# Fitting a nanobody to a carrier domain

The surface this nanobody covers on its target, a carrier domain-containing protein, is mostly helical and mixes hydrophobic, polar and acidic side chains.

Target sequence: MEAKIKRVMSEVLGIDETLITDNTSPETIESWDSLKQMNLIVAFEEEFDIELSDEDISEMLNYKLIVEVIKEK

Starting nanobody: EVQLVESGGGLVKPGGSLRLSCAASGFTVSDFIMAWFRQAPGKEREFVSAITRRGYKFYVDSVKGRFTISRDNAKNSLYLQMNSLRAEDTAVYYCAADSVRFRPDIEFDYWGQGTLVTVSS

Predicted structure:
Amino acid sequence: MEAKIKRVMSEVLGIDETLITDNTSPETIESWDSLKQMNLIVAFEEEFDIELSDEDISEMLNYKLIVEVIKEK
Amino acid sequence: EVQLVESGGGLVKPGGSLRLSCAASGFTVSDFIMAWFRQAPGKEREFVSAITRRGYKFYVDSVKGRFTISRDNAKNSLYLQMNSLRAEDTAVYYCAADSVRFRPDIEFDYWGQGTLVTVSS
């Protein structure tokens, strides 16, 4: 699961998977703008066959929190 | 045949409002990721706002709180309500659509011709 999340983030954000740590967030990754955030949400829903609510999306503030939200689905 | 036709652009003073429309044909807007982009003269085209198939809305930081994206499935149309307009919002605004659903990235395949918005005192 976590490896797949990192792979999706690497592909969408255009960054090396090794740069992804617990605190990796839109504030630490310059390429992570609003368009990339949309791409990530759509990619996660399709990759894991899940539905993310507005509340879920608002809680996905960094890599660690993204993992926690997806795990609970 | 897929077509996107923008309208509603014009000349407006700073602080004013405009509502852009995008009439879609050849597909159902709720089946696609729909977006607005803009391009100022001599600059690269930039993302403004998008609405996903599920209805999630995204905005570039510079327009948050001022612009609102929406769609009307009965009219098969996309809208951008632009309030508190500023000179830096001057650009040609484009409607775009992406039908590809199984990639980790989103690339917009269909584009309208654009509608000019000029914000000037």

Every structure and binding outcome here is computed from modeled complexes, not measured. Numbering runs sequentially along each chain, without an antibody scheme, and residues belong to the binder unless marked as the target's. Each trial alters the incumbent, the best design so far. The first incumbent has no reliably modeled position on the target.

## Trial 1

What does aspartate 105 to serine do in the CDR3 loop?

Result: Predicted affinity is about the same. With or without this charge, the binder's placement is uncertain.

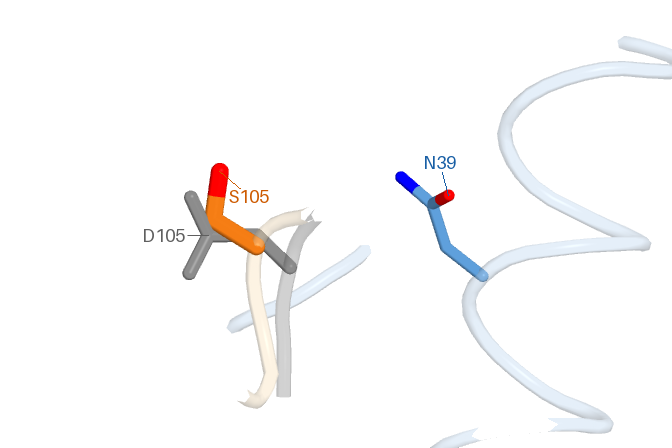
Aspartate 105 (gray) to serine (orange), with target Asn39 (blue). Only one of the repeated predictions is pictured each time, with dashes for its possible hydrogen bonds; the text follows the consensus of the predictions, so the two can differ.

## Trial 2

What about arginine 54 to asparagine in CDR2, with proline 104 to methionine in CDR3?

Result: The ranking hardly moves, and there are no dependable contacts to interpret.

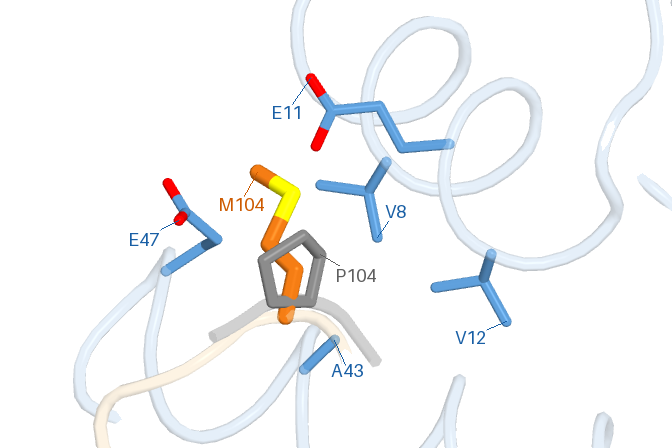
Proline 104 to methionine, with target Val8, Glu11 and Val12.

## Trial 3

Does isoleucine 106 to leucine, in CDR3, matter?

Result: The prediction stays level. Moving the side chain's branch leaves the docking unresolved.

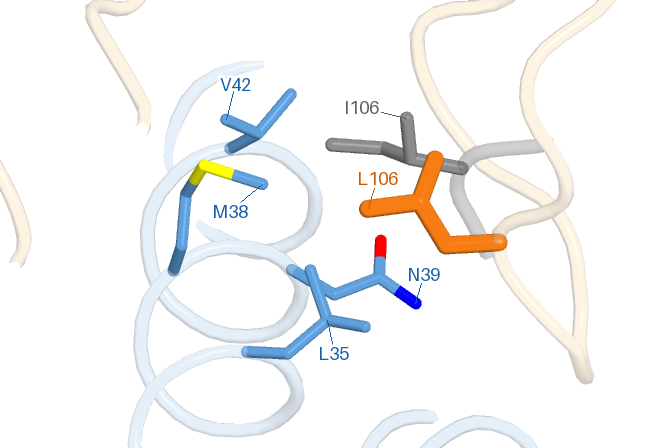
Isoleucine 106 to leucine, with target Met38, Asn39 and Val42.

## Trial 4

How does phenylalanine 58 to leucine fare in CDR2?

Result: It ranks lower. The ring may be useful, but neither model is certain enough to show why.

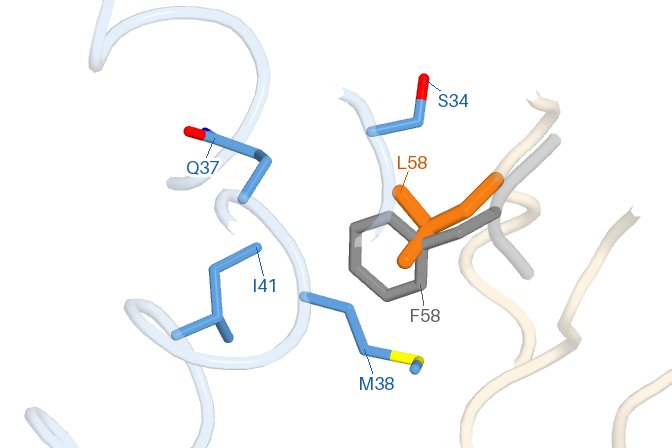
Phenylalanine 58 to leucine, with target Gln37, Met38 and Ile41.

## Trial 5

And tyrosine 56 to histidine, in the same loop?

Result: Predicted affinity rises sharply, making this the incumbent. The binder now has a credible pose, in which His56 hydrogen-bonds to the target's Leu52 backbone and Asp54 and rests against its Ser53 and Ile57. A compact ring with two nitrogens probably suits these polar partners better than the longer tyrosine.

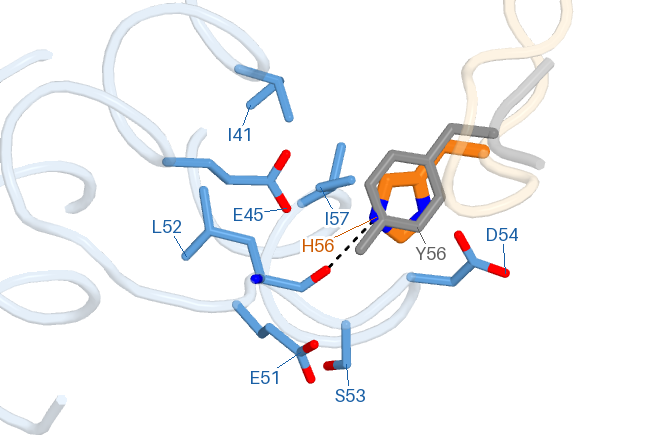
Tyrosine 56 to histidine, with target Leu52, Ser53, Asp54 and Ile57.

## Trial 6

What follows from threonine 52 to phenylalanine in CDR2, with phenylalanine 102 to arginine in CDR3?

Result: The pair comes out far behind in the prediction. Thr52 lay against target Met38, and Phe102 against target Ala43 and Glu46; now the placement is unreliable. Crowding at 52 is plausible, but either substitution could be responsible.

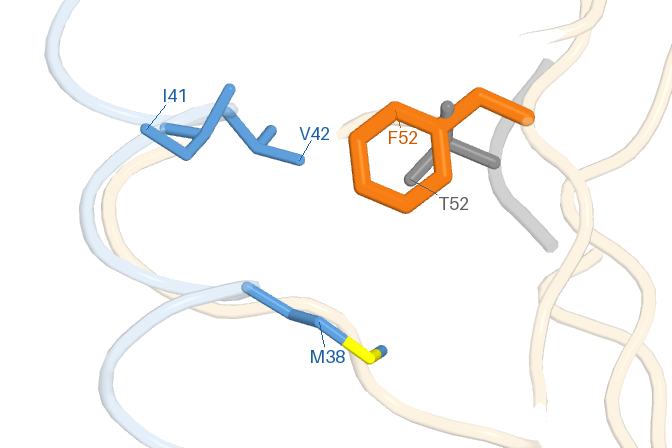
Threonine 52 to phenylalanine, with target Met38, Ile41 and Val42.

## Trial 7

How about isoleucine 33 to phenylalanine in CDR1, with phenylalanine 108 to tyrosine in CDR3?

Result: Predicted affinity falls steeply. Ile33 sat against target Met38, while Phe108 grazed target Leu35 and Met38. No convincing pose remains, perhaps because this hydrophobic patch cannot accommodate the added bulk or hydroxyl.

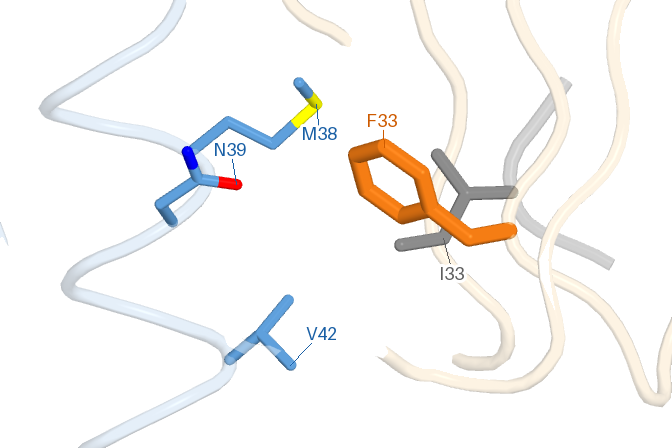
Isoleucine 33 to phenylalanine, with target Met38, Asn39 and Val42.

## Trial 8

What do histidine 56 to phenylalanine and phenylalanine 108 to tryptophan do together?

Result: They rank far lower, and the docking becomes uncertain. Phenylalanine cannot form histidine's hydrogen bonds to target Leu52 and Asp54, though the larger ring at 108 may also contribute.

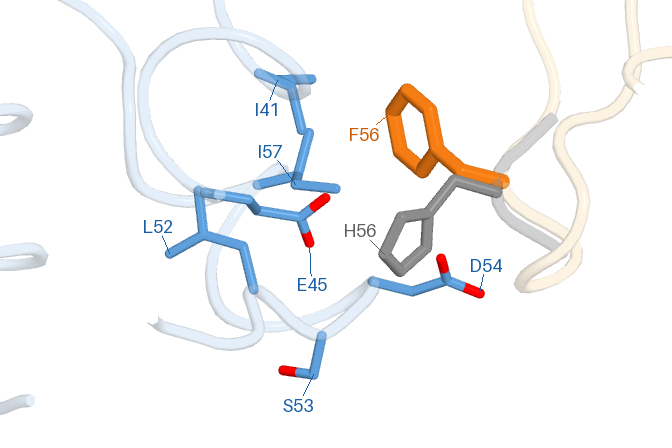
Histidine 56 to phenylalanine, with target Leu52, Asp54 and Ile57.

## Trial 9

What is the effect of phenylalanine 102 to glycine?

Result: Predicted affinity holds steady, and the incumbent stays. Packing against target Ala43 and Glu46 dwindles to a faint touch on the latter, so the ring seems dispensable.

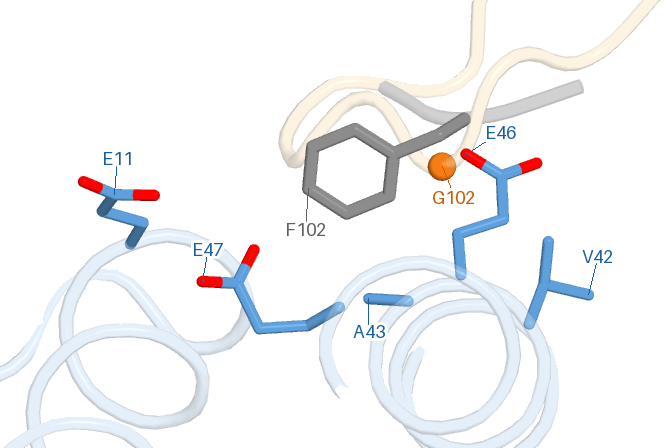
Phenylalanine 102 to glycine, with target Ala43 and Glu46.

## Trial 10

Where do arginine 54 to histidine and CDR3's arginine 101 to tryptophan lead?

Result: Predicted affinity is lower. Arg54 formed salt bridges with target Glu45 and Glu51; histidine reaches both without pairing charges, a possible cost. Position 101 shifts its light touch from target Glu46 to target Asn39 and Val42. Other contacts also rearrange, including a new salt bridge from Arg53 to target Glu46, which blurs the cause.

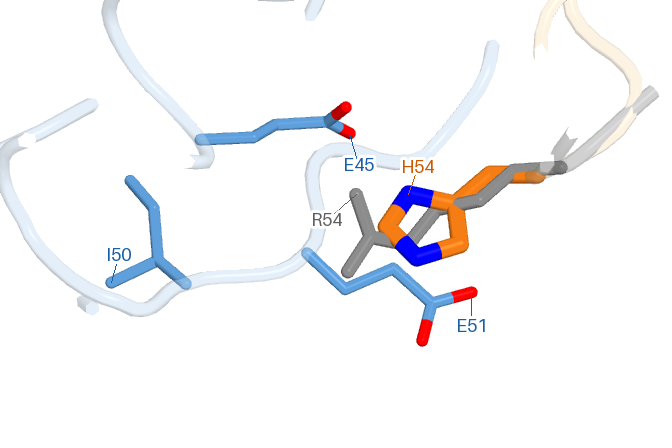
Arginine 54 to histidine, with target Glu45 and Glu51.

## Trial 11

Does valine 100 to proline, in CDR3, make a difference?

Result: The ranking is essentially unchanged, so the substitution is set aside. Neither residue consistently reaches the target.

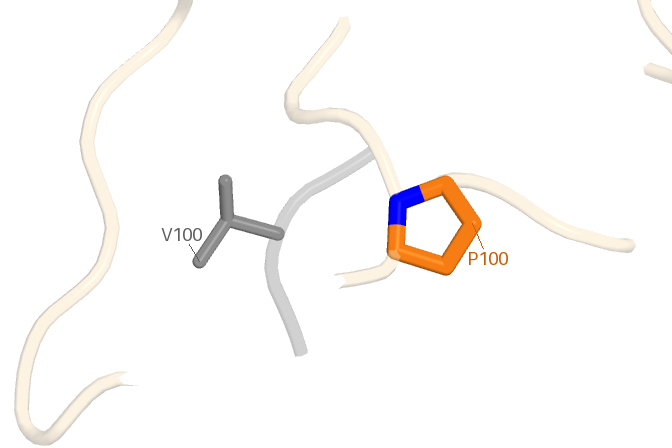
Valine 100 to proline, with no target residue close enough to draw.

## Trial 12

What of phenylalanine 102 to tyrosine with its neighbor, arginine 103 to lysine?

Result: The prediction is roughly a tie, and the incumbent remains. Tyr102 only brushes target Glu46, again suggesting that packing here matters little. Neither residue at 103 holds a contact.

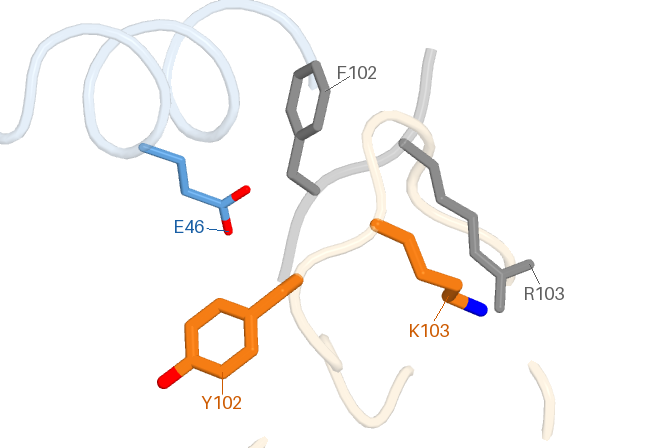
Phenylalanine 102 to tyrosine and arginine 103 to lysine, with target Glu46 and the old binder overlaid on the new pose.

## Trial 13

How does valine 100 to proline fare alongside arginine 103 to serine?

Result: The pair ranks higher and becomes the incumbent. Neither position steadily touches the target, before or after. Elsewhere, Ile33 and Thr52 gain packing against target Val42, and the Pro104 backbone hydrogen-bonds to target Asn39, while Arg54 and Phe102 lose packing against target Glu45 and Glu46, respectively. Since proline alone was neutral, serine may reshape the loop, possibly with proline's help.

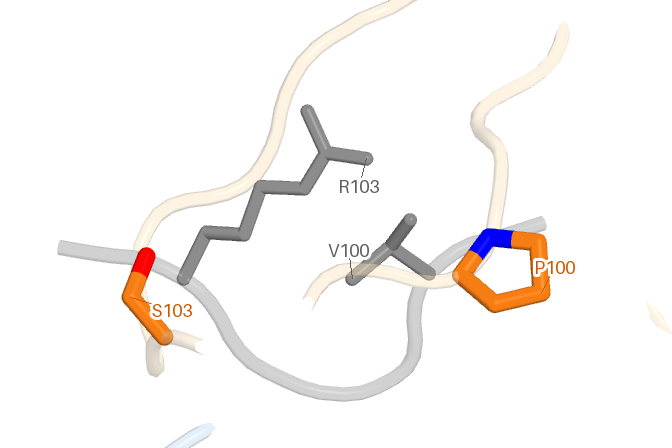
Valine 100 to proline and arginine 103 to serine, with the old binder overlaid on the new pose and no target residue nearby.

## Trial 14

What happens when phenylalanine 102 to glycine joins aspartate 105 to serine?

Result: Predicted affinity rises, and both pass into the incumbent. Position 102 has no lasting contact either way. Asp105 skimmed target Val12, Lys36 and Asn39, whereas serine hydrogen-bonds to the backbone of target Glu11. That bond, and less negative charge near a glutamate, may explain the gain, though each substitution alone was neutral in an earlier design.

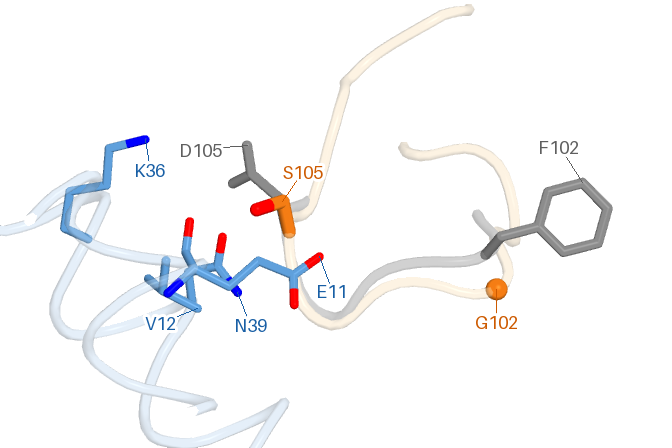
Phenylalanine 102 to glycine and aspartate 105 to serine, with target Glu11, Val12, Lys36 and Asn39.

## Trial 15

What about serine 103 to threonine with isoleucine 106 to methionine?

Result: They are predicted to impair binding greatly. Ile106 nestled against target Met38, Asn39 and Val42, with a backbone hydrogen bond to that asparagine. Methionine keeps only the asparagine packing, and Pro104 loses its hydrogen bond too. These losses look more important than position 103's lost brush with target Glu11, but the effects are not separated.

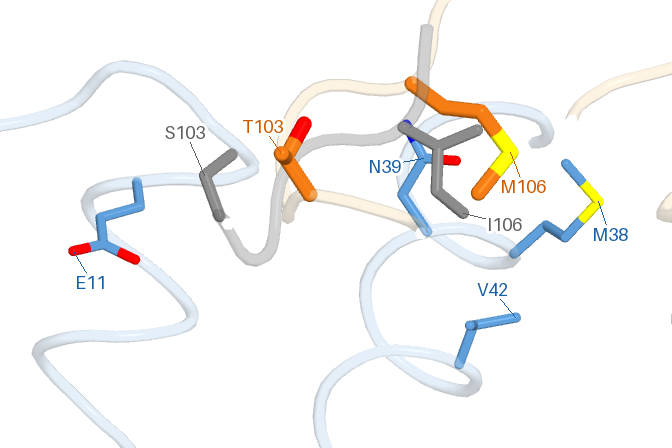
Serine 103 to threonine and isoleucine 106 to methionine, with target Glu11, Met38, Asn39 and Val42.

## Trial 16

And histidine 56 to tryptophan with serine 103 to asparagine?

Result: Predicted affinity is much lower, with no trustworthy pose. Ser103 only grazed target Glu11, so an oversized ring at histidine's hydrogen-bonding site is the likelier cause.

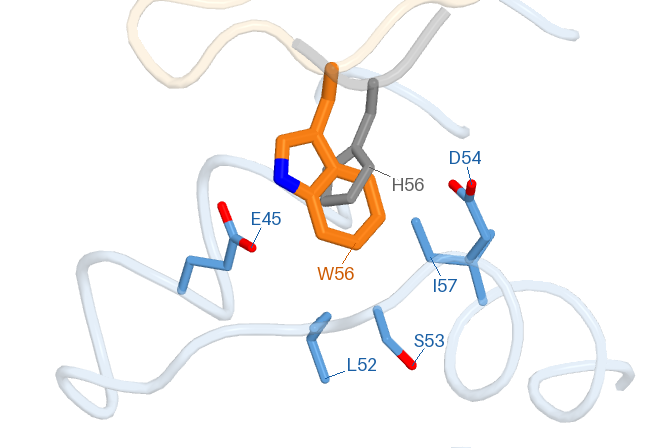
Histidine 56 to tryptophan, with target Leu52, Asp54 and Ile57.

## Trial 17

How do isoleucine 106 to leucine and phenylalanine 108 to tyrosine perform?

Result: The design ranks far lower. Tyr108 keeps the faint contact with target Leu35 and Met38, but Leu106 meets only target Asn39, and both backbone hydrogen bonds to that residue disappear. Isoleucine's shape may matter once the binder has a settled pose, which it lacked in trial 3.

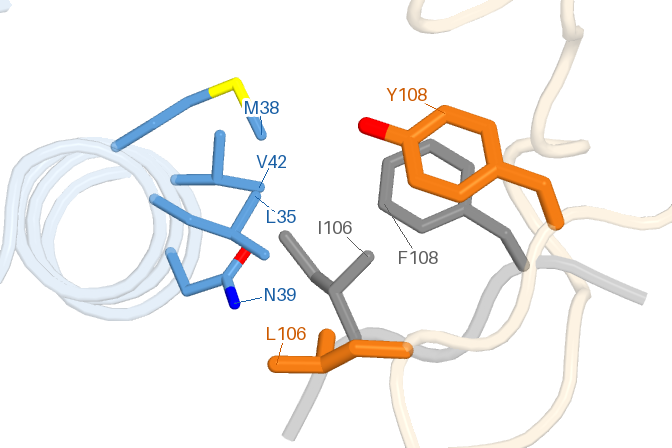
Isoleucine 106 to leucine and phenylalanine 108 to tyrosine, with target Leu35, Met38, Asn39 and Val42.

## Trial 18

What comes of histidine 56 to leucine with isoleucine 106 to glutamate?

Result: Predicted affinity falls. Leu56 retains only packing against target Ile57. Glu106 leaves isoleucine's partners for target Leu35 and Lys36, forming a salt bridge with the lysine. Even with a new bond from Arg54 to the target's Leu52 backbone, this apparently cannot offset the losses.

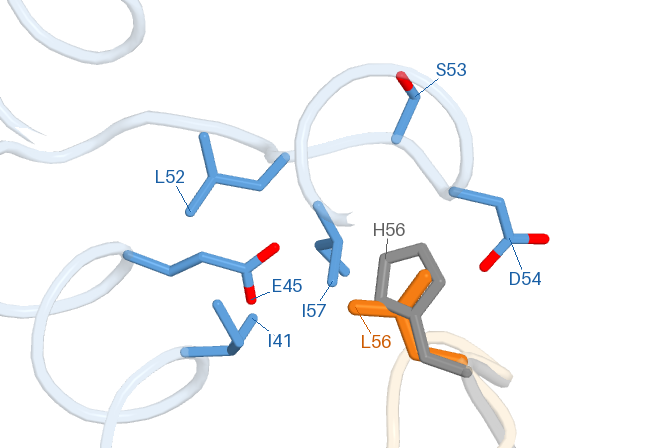
Histidine 56 to leucine, with target Leu52, Asp54 and Ile57.

## Trial 19

What does isoleucine 106 to tyrosine do alone?

Result: It comes out behind in the prediction. Tyrosine scarcely reaches target Asn39, Pro104 loses its hold on target Glu11 and Asn39, and Thr52 parts from target Val42. The ring seems too large for isoleucine's place.

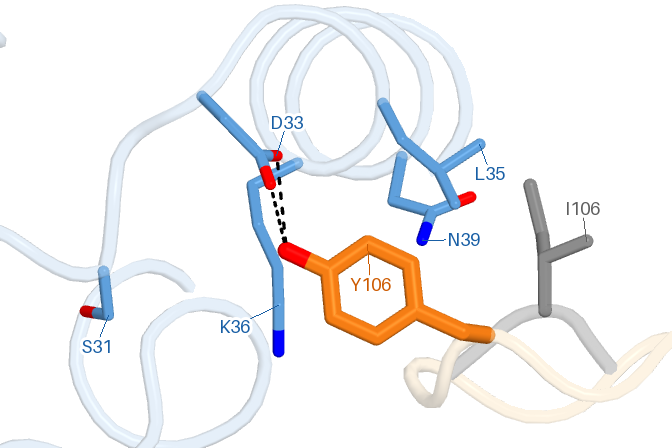
Isoleucine 106 to tyrosine, with target Leu35, Lys36 and Asn39 and the old binder overlaid on the new pose.

## The design and its target

The best design is the incumbent from trial 14, carrying His56, Pro100, Gly102, Ser103 and Ser105. It ranks far higher than the start, with a confidently modeled interface.

Final sequence: EVQLVESGGGLVKPGGSLRLSCAASGFTVSDFIMAWFRQAPGKEREFVSAITRRGHKFYVDSVKGRFTISRDNAKNSLYLQMNSLRAEDTAVYYCAADSPRGSPSIEFDYWGQGTLVTVSS

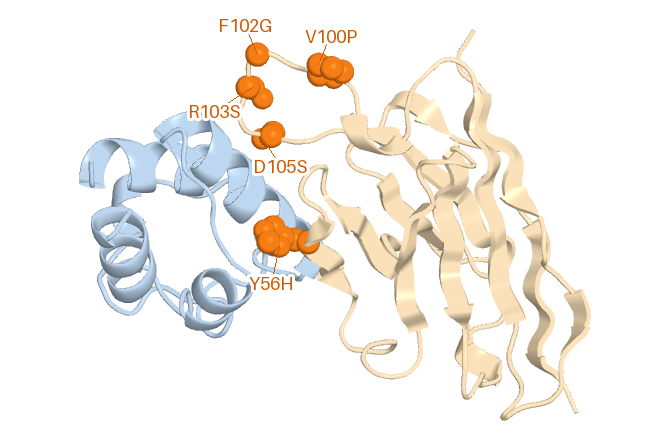
The final complex, with the target pale blue, the binder pale orange and substituted side chains as orange spheres.

The predictions favor close packing around target Met38, supplied by Ile33, Ala50, Thr52, Phe58 and Ile106, while framework Phe37 and Phe47 cover target Leu35. Position 106 appears to need isoleucine's compact, branched hydrophobic shape.

Around that core, they favor matched polar partners: histidine at 56 for target Leu52 and Asp54, arginines at 53 and 54 for target Glu45, Glu46 and Glu51, and serine at 105 for the target's Glu11 backbone. Serine at 103, alongside Pro100, may help CDR3 present its backbone to target Asn39.

They argue against replacing His56 or Ile106 and against shrinking Phe58. Less certainly, since the evidence comes from paired substitutions, they also disfavor neutralizing Arg54 or enlarging positions 33, 52 and 108.